# Designing a minibinder against a QdtA cupin domain

An arginine stands on a strand of the target, close to a glutamate, giving a binder both charges to accommodate in one small patch. The target is a sugar 3,4-ketoisomerase QdtA cupin domain-containing protein from Alphaproteobacteria, and the binder has 91 residues.

Target sequence: MRTSLHLNGSVGRYRYAALADPRGDLTSFEFSTLPFVPVRAFLVAGAPDAVRGGHAHVRGQQLLVRVSGEITVEARLDGEAVSLMLDALDNAVLIKAPVWARQTYHGVGARLLVFSDTPFDPQAYAD

Starting binder: SAEAEFAAIHAEVAGVTGKSGQETLKRLARIIDESKLDTVDKQTLSFLLLYKARRYGIKVDENDKDLKRVLKLAEDARNGVTVPANASSNQ

The predicted pose of the binder on its target:
Amino acid sequence: MRTSLHLNGSVGRYRYAALADPRGDLTSFEFSTLPFVPVRAFLVAGAPDAVRGGHAHVRGQQLLVRVSGEITVEARLDGEAVSLMLDALDNAVLIKAPVWARQTYHGVGARLLVFSDTPFDPQAYAD
Amino acid sequence: SAEAEFAAIHAEVAGVTGKSGQETLKRLARIIDESKLDTVDKQTLSFLLLYKARRYGIKVDENDKDLKRVLKLAEDARNGVTVPANASSNQ
């Protein structure tokens, strides 16, 4: 469920609530509830206090989902910026190209699940 | 550059441990506030500083001028306040 929009709609916060019971938490990512149809996903296990990103994608969308820990996402577009904290409640942010984004994985054990509507392209990392 | 300044201050804040005390927090808070980084960089570093204080049980003096500023920056990041971006932060 989208909870807010930023940077003229190029950045959106989302909430994917966990279902909790004595066995633990189940967080479901029903593809019909995602802001786009994903073609791949990847998991980032942040090294202690890691900083990743610091660039803009040329096309496509990513949904960045906090799995564990505390993660700050910085986003910049057209002379404006926002910093968004991902936590257990507000656990996701949509980033549309060409938003510049950077993620900070605070402390130890922070993990980010990323859904993308763009296939892996080895040339993208050569930019 | 802004990227280099961010990395340097980030390394200092990430280096906070259980051996650090309130004076270390105040010093780092002042460094963040007095830096030439833009607001979103300061917000990220402020959140990390408070995270480290919480993780290591270091009391945050909420009456200290620099720590009050850090607390406000972290709260604004939590609320997603849009701010102007500096040209030097465009990397």
């Amino acid at each position: 469920m989208r909870t807010s929009l930023h940077l003229n709609g190029s950045v959106g916060r989302y909430r994917y609530a966990a279902l909790a019971d004595p066995r633990g938490d189940l967080t479901s990512f029903e593809f019909s509830t995602l802001p786009f149809v994903p073609v791949r996903a990847f998991l980032v296990a942040g090294a202690p206090d890691a900083v990743r990103g610091g660039h803009a994608h040329v096309r496509g969308q990513q949904l960045l989902v906090r799995v564990s820990g505390e993660i700050t996402v910085e986003a910049r577009l057209d002379g404006e910026a926002v910093s968004l904290m991902l936590d257990a409640l507000d656990n996701a942010v949509l980033i549309k190209a060409p938003v510049w984004a950077r993620q900070t994985y605070h402390g130890v054990g922070a993990r980010l699940l990323v859904f993308s509507d763009t296939p892996f392209d080895p040339q993208a990392y050569a930019d | 550059s802004a990227e280099a300044e961010f990395a340097a201050i980030h390394a200092e804040v990430a280096g906070v441990t259980g051996k650090s005390g309130q004076e270390t927090l105040k010093r780092l808070a002042r460094i963040i506030d007095e830096s030439k980084l833009d607001t979103v960089d300061k917000q990220t570093l402020s959140f990390l500083l408070l995270y480290k204080a919480r993780r290591y049980g270091i009391k945050v003096d909420e009456n200290d001028k620099d720590l009050k500023r850090v607390l406000k920056l972290a709260e604004d990041a939590r609320n997603g306040v849009t701010v102007p971006a500096n040209a030097s932060s465009n990397q």

All structures and changes in binding here are computed predictions, with none measured at the bench.

The binder's third helix lies across the target's strands, flanked by contacts from its first and fourth helices, while its tail makes backbone hydrogen bonds to target Gly79 and Ala81. Each trial mutates the incumbent, the best design so far, and is compared with it.

## Trial 1: Asp38 to Gln

Q: What happens when binder Asp38, in the loop before helix 3, becomes Gln?

A: Predicted affinity is lower. Asp38 forms a salt bridge with target Arg76, which the neutral glutamine only grazes. Losing the charge pair probably explains the drop.

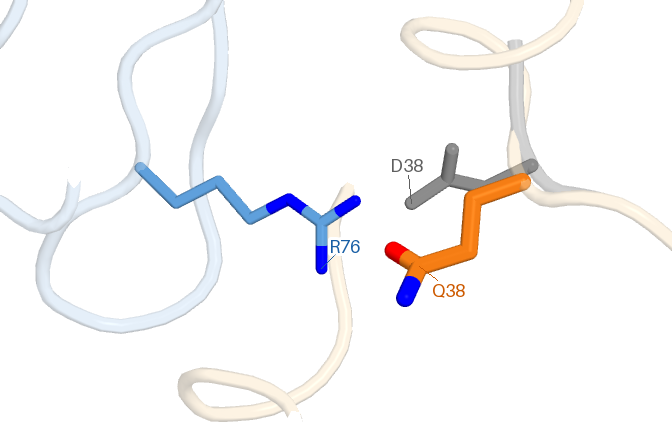
Asp38 to Gln beside target Arg76, with the old side chain gray, the new one orange and target residues blue. Here and below, any dashes link polar atoms that lie close in one sampled model; the text goes by what most predictions agree on, which may be fewer bonds.

## Trial 2: Asp38 to Arg

Q: And if Asp38 becomes Arg?

A: The mutation is computed to be strongly unfavorable. The salt bridge to target Arg76 gives way to a binder that cannot be placed with confidence. Repulsion between the two arginines is a plausible cause.

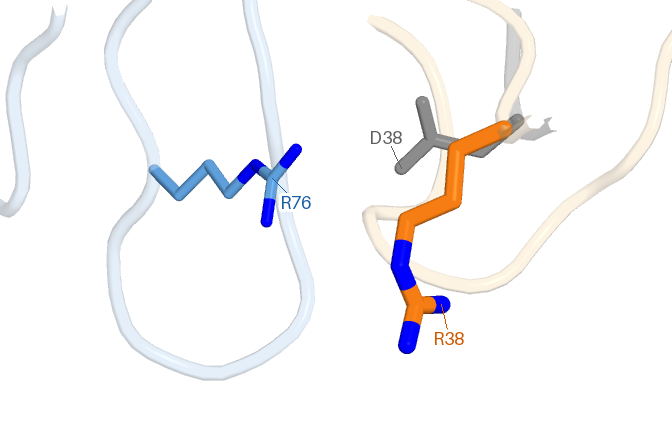
Asp38 to Arg, shown with target Arg76.

## Trial 3: Tyr51 to Lys

Q: How does Lys fare in place of Tyr51, on helix 3?

A: It scores below the incumbent. Tyrosine rests against target Glu70, His106 and Gly107. Lysine keeps only Glu70, forming a salt bridge as binder Arg54 loses its own to that residue. It seems to give up a broad ring contact merely to swap one bridge for another.

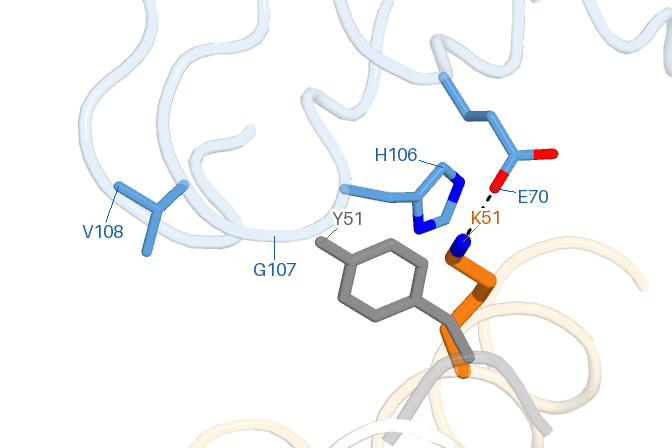
Tyr51 to Lys, with target Glu70, His106, Gly107 and Val108.

## Trial 4: Pro84 to Arg and Ala85 to His

Q: What follows from two mutations in the tail, Pro84 to Arg and Ala85 to His?

A: The pair is computed to be unfavorable. Where proline hardly reaches the target, Arg84 gains a salt bridge with target Glu80. His85 keeps the backbone hydrogen bond to target Gly79 but stops packing against it, and binder Val83 loses its packing on target Ala81. The new bridge is apparently not enough, though neither mutation can be blamed individually.

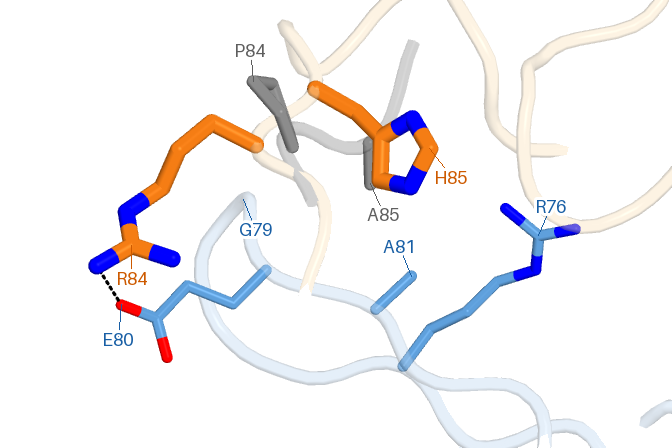
Pro84 to Arg and Ala85 to His, with target Arg76, Gly79, Glu80 and Ala81.

## Trial 5: Asp38 to Gly

Q: What if Gly replaces Asp38, removing the side chain?

A: Predicted affinity is much lower. The bridge to target Arg76 disappears, and glycine holds no stable contact with the target. Extra loop flexibility may explain why this costs more than glutamine.

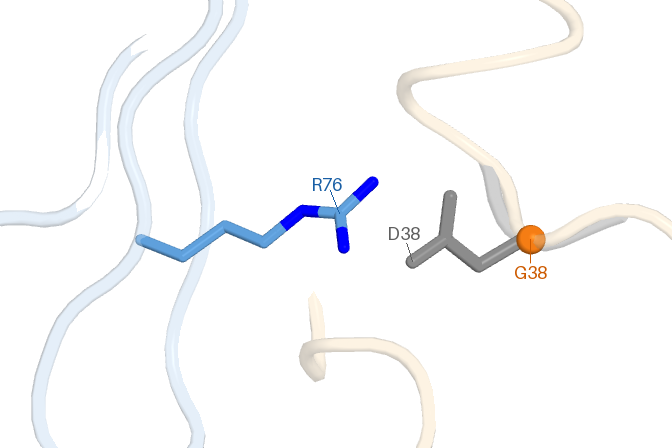
Asp38 to Gly, next to target Arg76.

## Trial 6: Asp41 to Leu

Q: What does changing Asp41 to Leu do, early in helix 3?

A: The variant scores below the incumbent. Asp41 sits near the like-charged target Glu74 but bridges both target Arg76 and Arg102. Leucine only brushes all three, and binder Phe6 loses contact with target Val51 and Arg102. The two bridges appear to outweigh any repulsion.

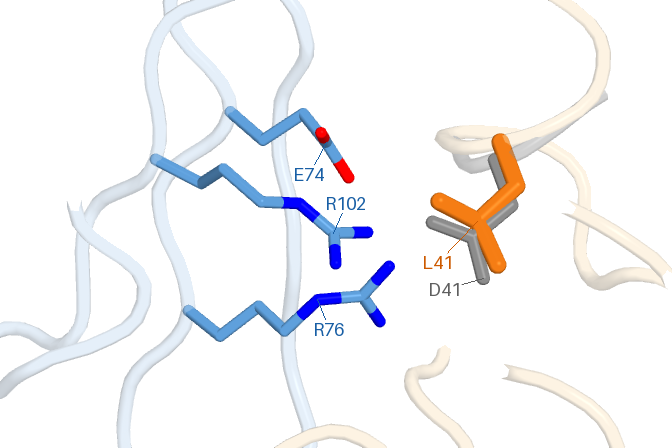
Asp41 to Leu among target Glu74, Arg76 and Arg102.

## Trial 7: Lys52 to Phe

Q: Further along helix 3, how does Lys52 to Phe turn out?

A: Predicted affinity is far lower. Lys52 makes a salt bridge with target Asp49, and with phenylalanine no reliable binding position emerges. A bulky, uncharged ring is probably a poor partner for that carboxylate.

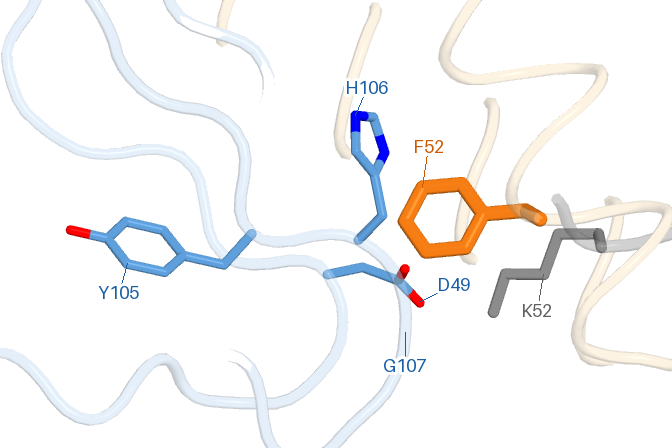
Lys52 to Phe, overlaid on the earlier design's pose, with target Asp49, Tyr105, His106 and Gly107.

## Trial 8: Val83 to Leu

Q: What is the effect of Val83 to Leu in the tail?

A: It is computed to be unfavorable. Both residues make a backbone hydrogen bond with target Ala81, but only valine also packs against it. Valine's branching close to the backbone may suit this strand-like pairing better.

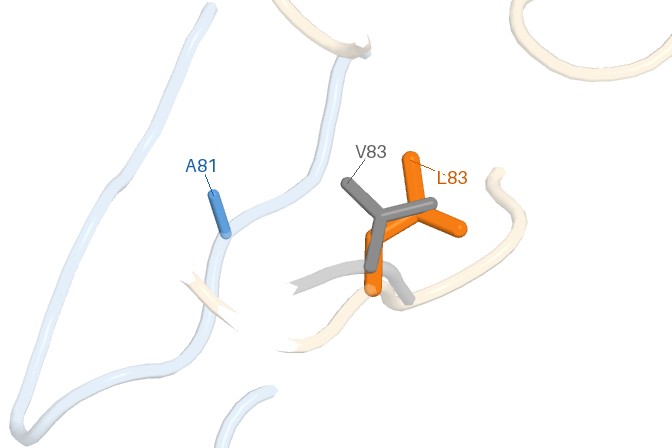
Val83 to Leu alongside target Ala81.

## Trial 9: Ala14 to Val and Ala85 to Lys

Q: How do Ala14 to Val, in helix 1, and Ala85 to Lys, in the tail, perform together?

A: They score far below the incumbent. Ala14 originally touches target Asp49, and Ala85 lies against target Gly79 and Glu80. The variant's placement is too uncertain to read new contacts, and either mutation or both could be responsible.

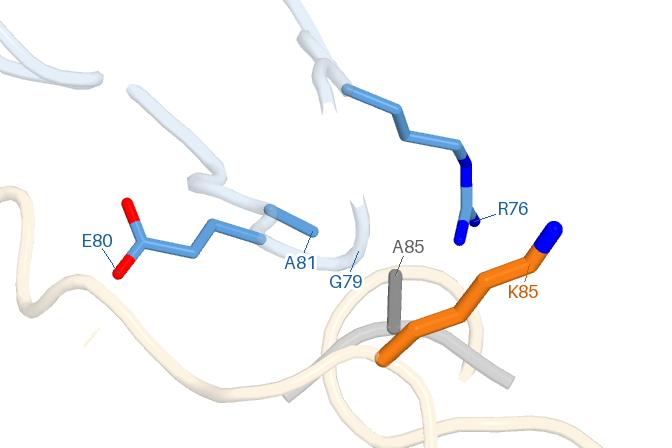
Ala85 to Lys, with target Arg76, Gly79, Glu80 and Ala81.

## Trial 10: Ala14 to Tyr

Q: What about mutating Ala14 alone, to Tyr?

A: This is computed to be highly unfavorable. Tyrosine still packs against target Asp49, as Leu48 and Lys52 of the binder now do. However, binder His10 loses that packing, and binder Val40 and Gln43 leave target Ser83. The large ring may shift how the binder sits.

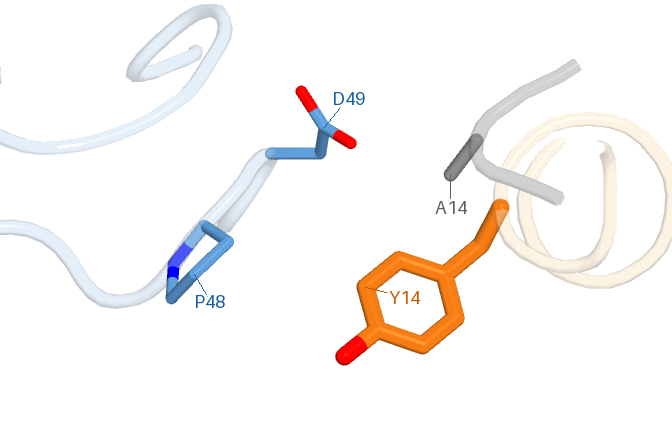
Ala14 to Tyr near target Pro48 and Asp49.

## Trial 11: Asp38 to Glu

Q: What happens if Asp38 becomes Glu, with the same charge and one more carbon?

A: Predicted affinity is lower. The bridge to target Arg76 survives, but binder Gln43 loses target Ser83, and binder Gly80 loses a backbone hydrogen bond to target His6. Taken together, the substitutions here suggest that length matters as well as charge.

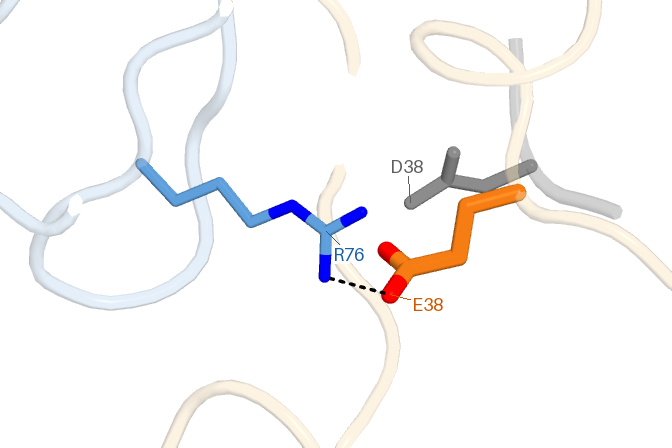
Asp38 to Glu, facing target Arg76.

## Trial 12: Leu48 to His and Tyr51 to Phe

Q: What comes of combining Leu48 to His with Tyr51 to Phe on helix 3?

A: The pair scores above the incumbent, and both mutations carry forward. Leucine only packs on target His106, whereas His48 packs against and hydrogen-bonds to both target His106 and Asp49. Phe51 keeps the ring contacts with target Glu70, His106 and Gly107. The hydrogen bonds may offset some packing lost elsewhere on the helix, but the credit cannot be divided between the mutations.

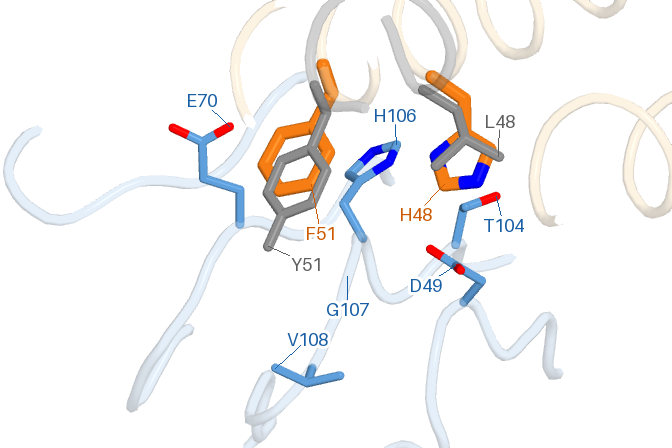
Leu48 to His and Tyr51 to Phe, with target Asp49, Glu70, Thr104, His106, Gly107 and Val108.

## Trial 13: Phe47 to His

Q: Next door, how does Phe47 to His fare?

A: Predicted affinity is higher, so His47 joins the incumbent. Either ring packs on target Met85 and His106, and binder His48 actually loses its hydrogen bond to target Asp49. The contacts do not explain the gain, although a smaller, polar ring might suit the vicinity of target Glu70.

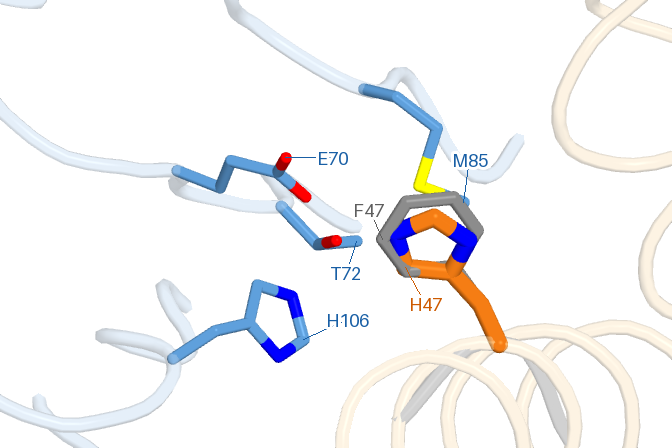
Phe47 to His, with target Glu70, Thr72, Met85 and His106.

## Trial 14: Val40 to Ala

Q: What does Val40 to Ala do near the start of helix 3?

A: The variant scores about level with the incumbent, and valine stays. Valine touches target Glu74, Ala81, Val82 and Ser83, while alanine reaches only Glu74. That packing may contribute little, or the restored hydrogen bond from binder His48 to target Asp49 may compensate.

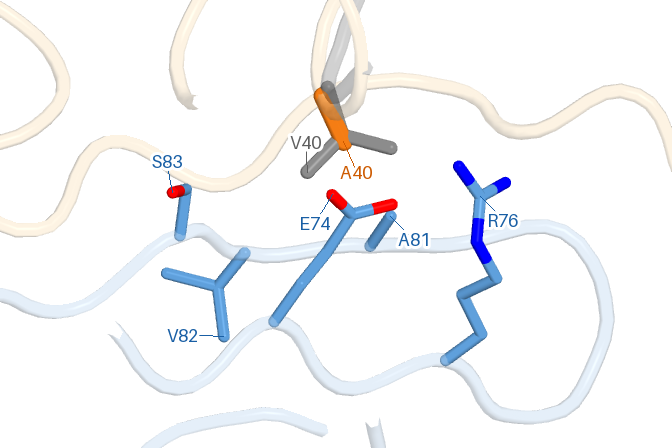
Val40 to Ala, with target Glu74, Arg76, Ala81, Val82 and Ser83.

## Trial 15: Ala85 to Leu

Q: Back in the tail, what is the result of Ala85 to Leu?

A: The mutation is computed to be unfavorable. Leucine keeps the backbone hydrogen bond to target Gly79 and the packing on target Glu80 and Ala81, while adding packing on target Arg76 and Gly79. More contact evidently guarantees nothing, and the reason for the drop is unclear.

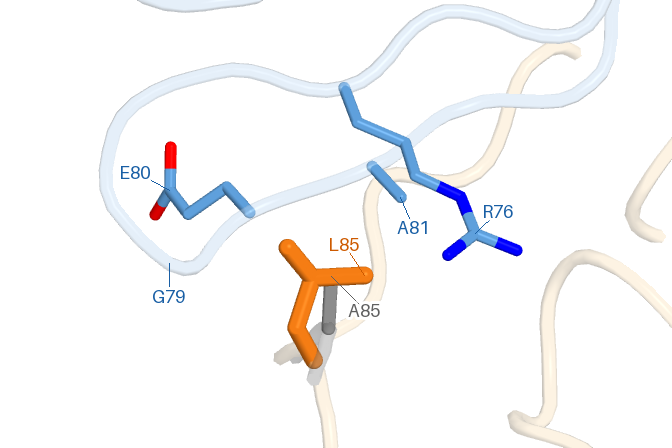
Ala85 to Leu, with target Arg76, Gly79, Glu80 and Ala81.

## Trial 16: Ala77 to Val

Q: On helix 4, what happens when Ala77 becomes Val?

A: It scores above the incumbent and is kept. Alanine by now only skims target Ser83 and Met85, whereas valine packs against both and against target Leu84. Binder His47 also gains a hydrogen bond to target Glu70. The added methyl groups probably fill a gap over this strand.

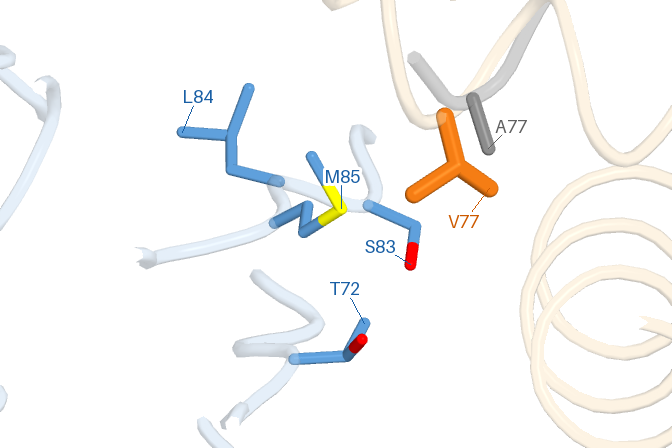
Ala77 to Val, with target Thr72, Ser83, Leu84 and Met85.

## The resulting design

The best design carries Phe47 to His, Leu48 to His, Tyr51 to Phe and Ala77 to Val. Its predicted affinity is far higher than the starting binder's, and its interface is modelled with confidence.

Final binder: SAEAEFAAIHAEVAGVTGKSGQETLKRLARIIDESKLDTVDKQTLSHHLLFKARRYGIKVDENDKDLKRVLKLAEDVRNGVTVPANASSNQ

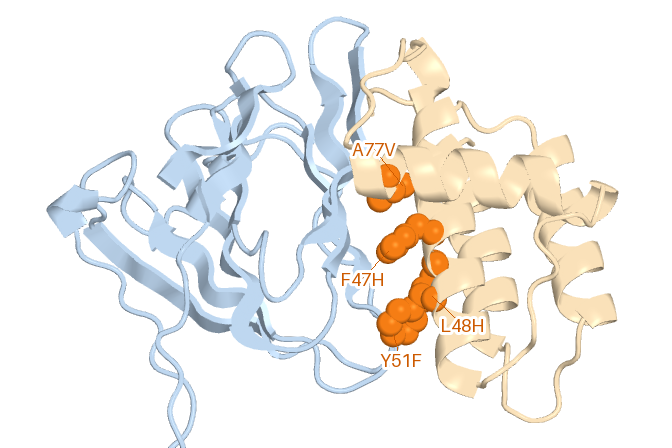
The final complex, with the target pale blue, the binder pale orange and side chains that differ from the start as orange spheres.

## What this target asks of a binder

The predictions favor matched charges: aspartates at binder positions 38 and 41 for target Arg76, with Asp41 also reaching target Arg102, and lysine at 52 for target Asp49. Around target His106 they favor histidine at 47, along with histidine at 48 and phenylalanine at 51, the latter two supported only as a pair. Valine suits position 77 over target Ser83 to Met85, and position 83 beside target Ala81. Position 40 accepts valine or alanine.

The same predictions argue against removing or reversing those charges, lengthening Asp38, replacing the ring at 51 with lysine, or enlarging Val83. Positions 14 and 85 look best left as alanine, since every variant with a larger residue at either scores below its incumbent.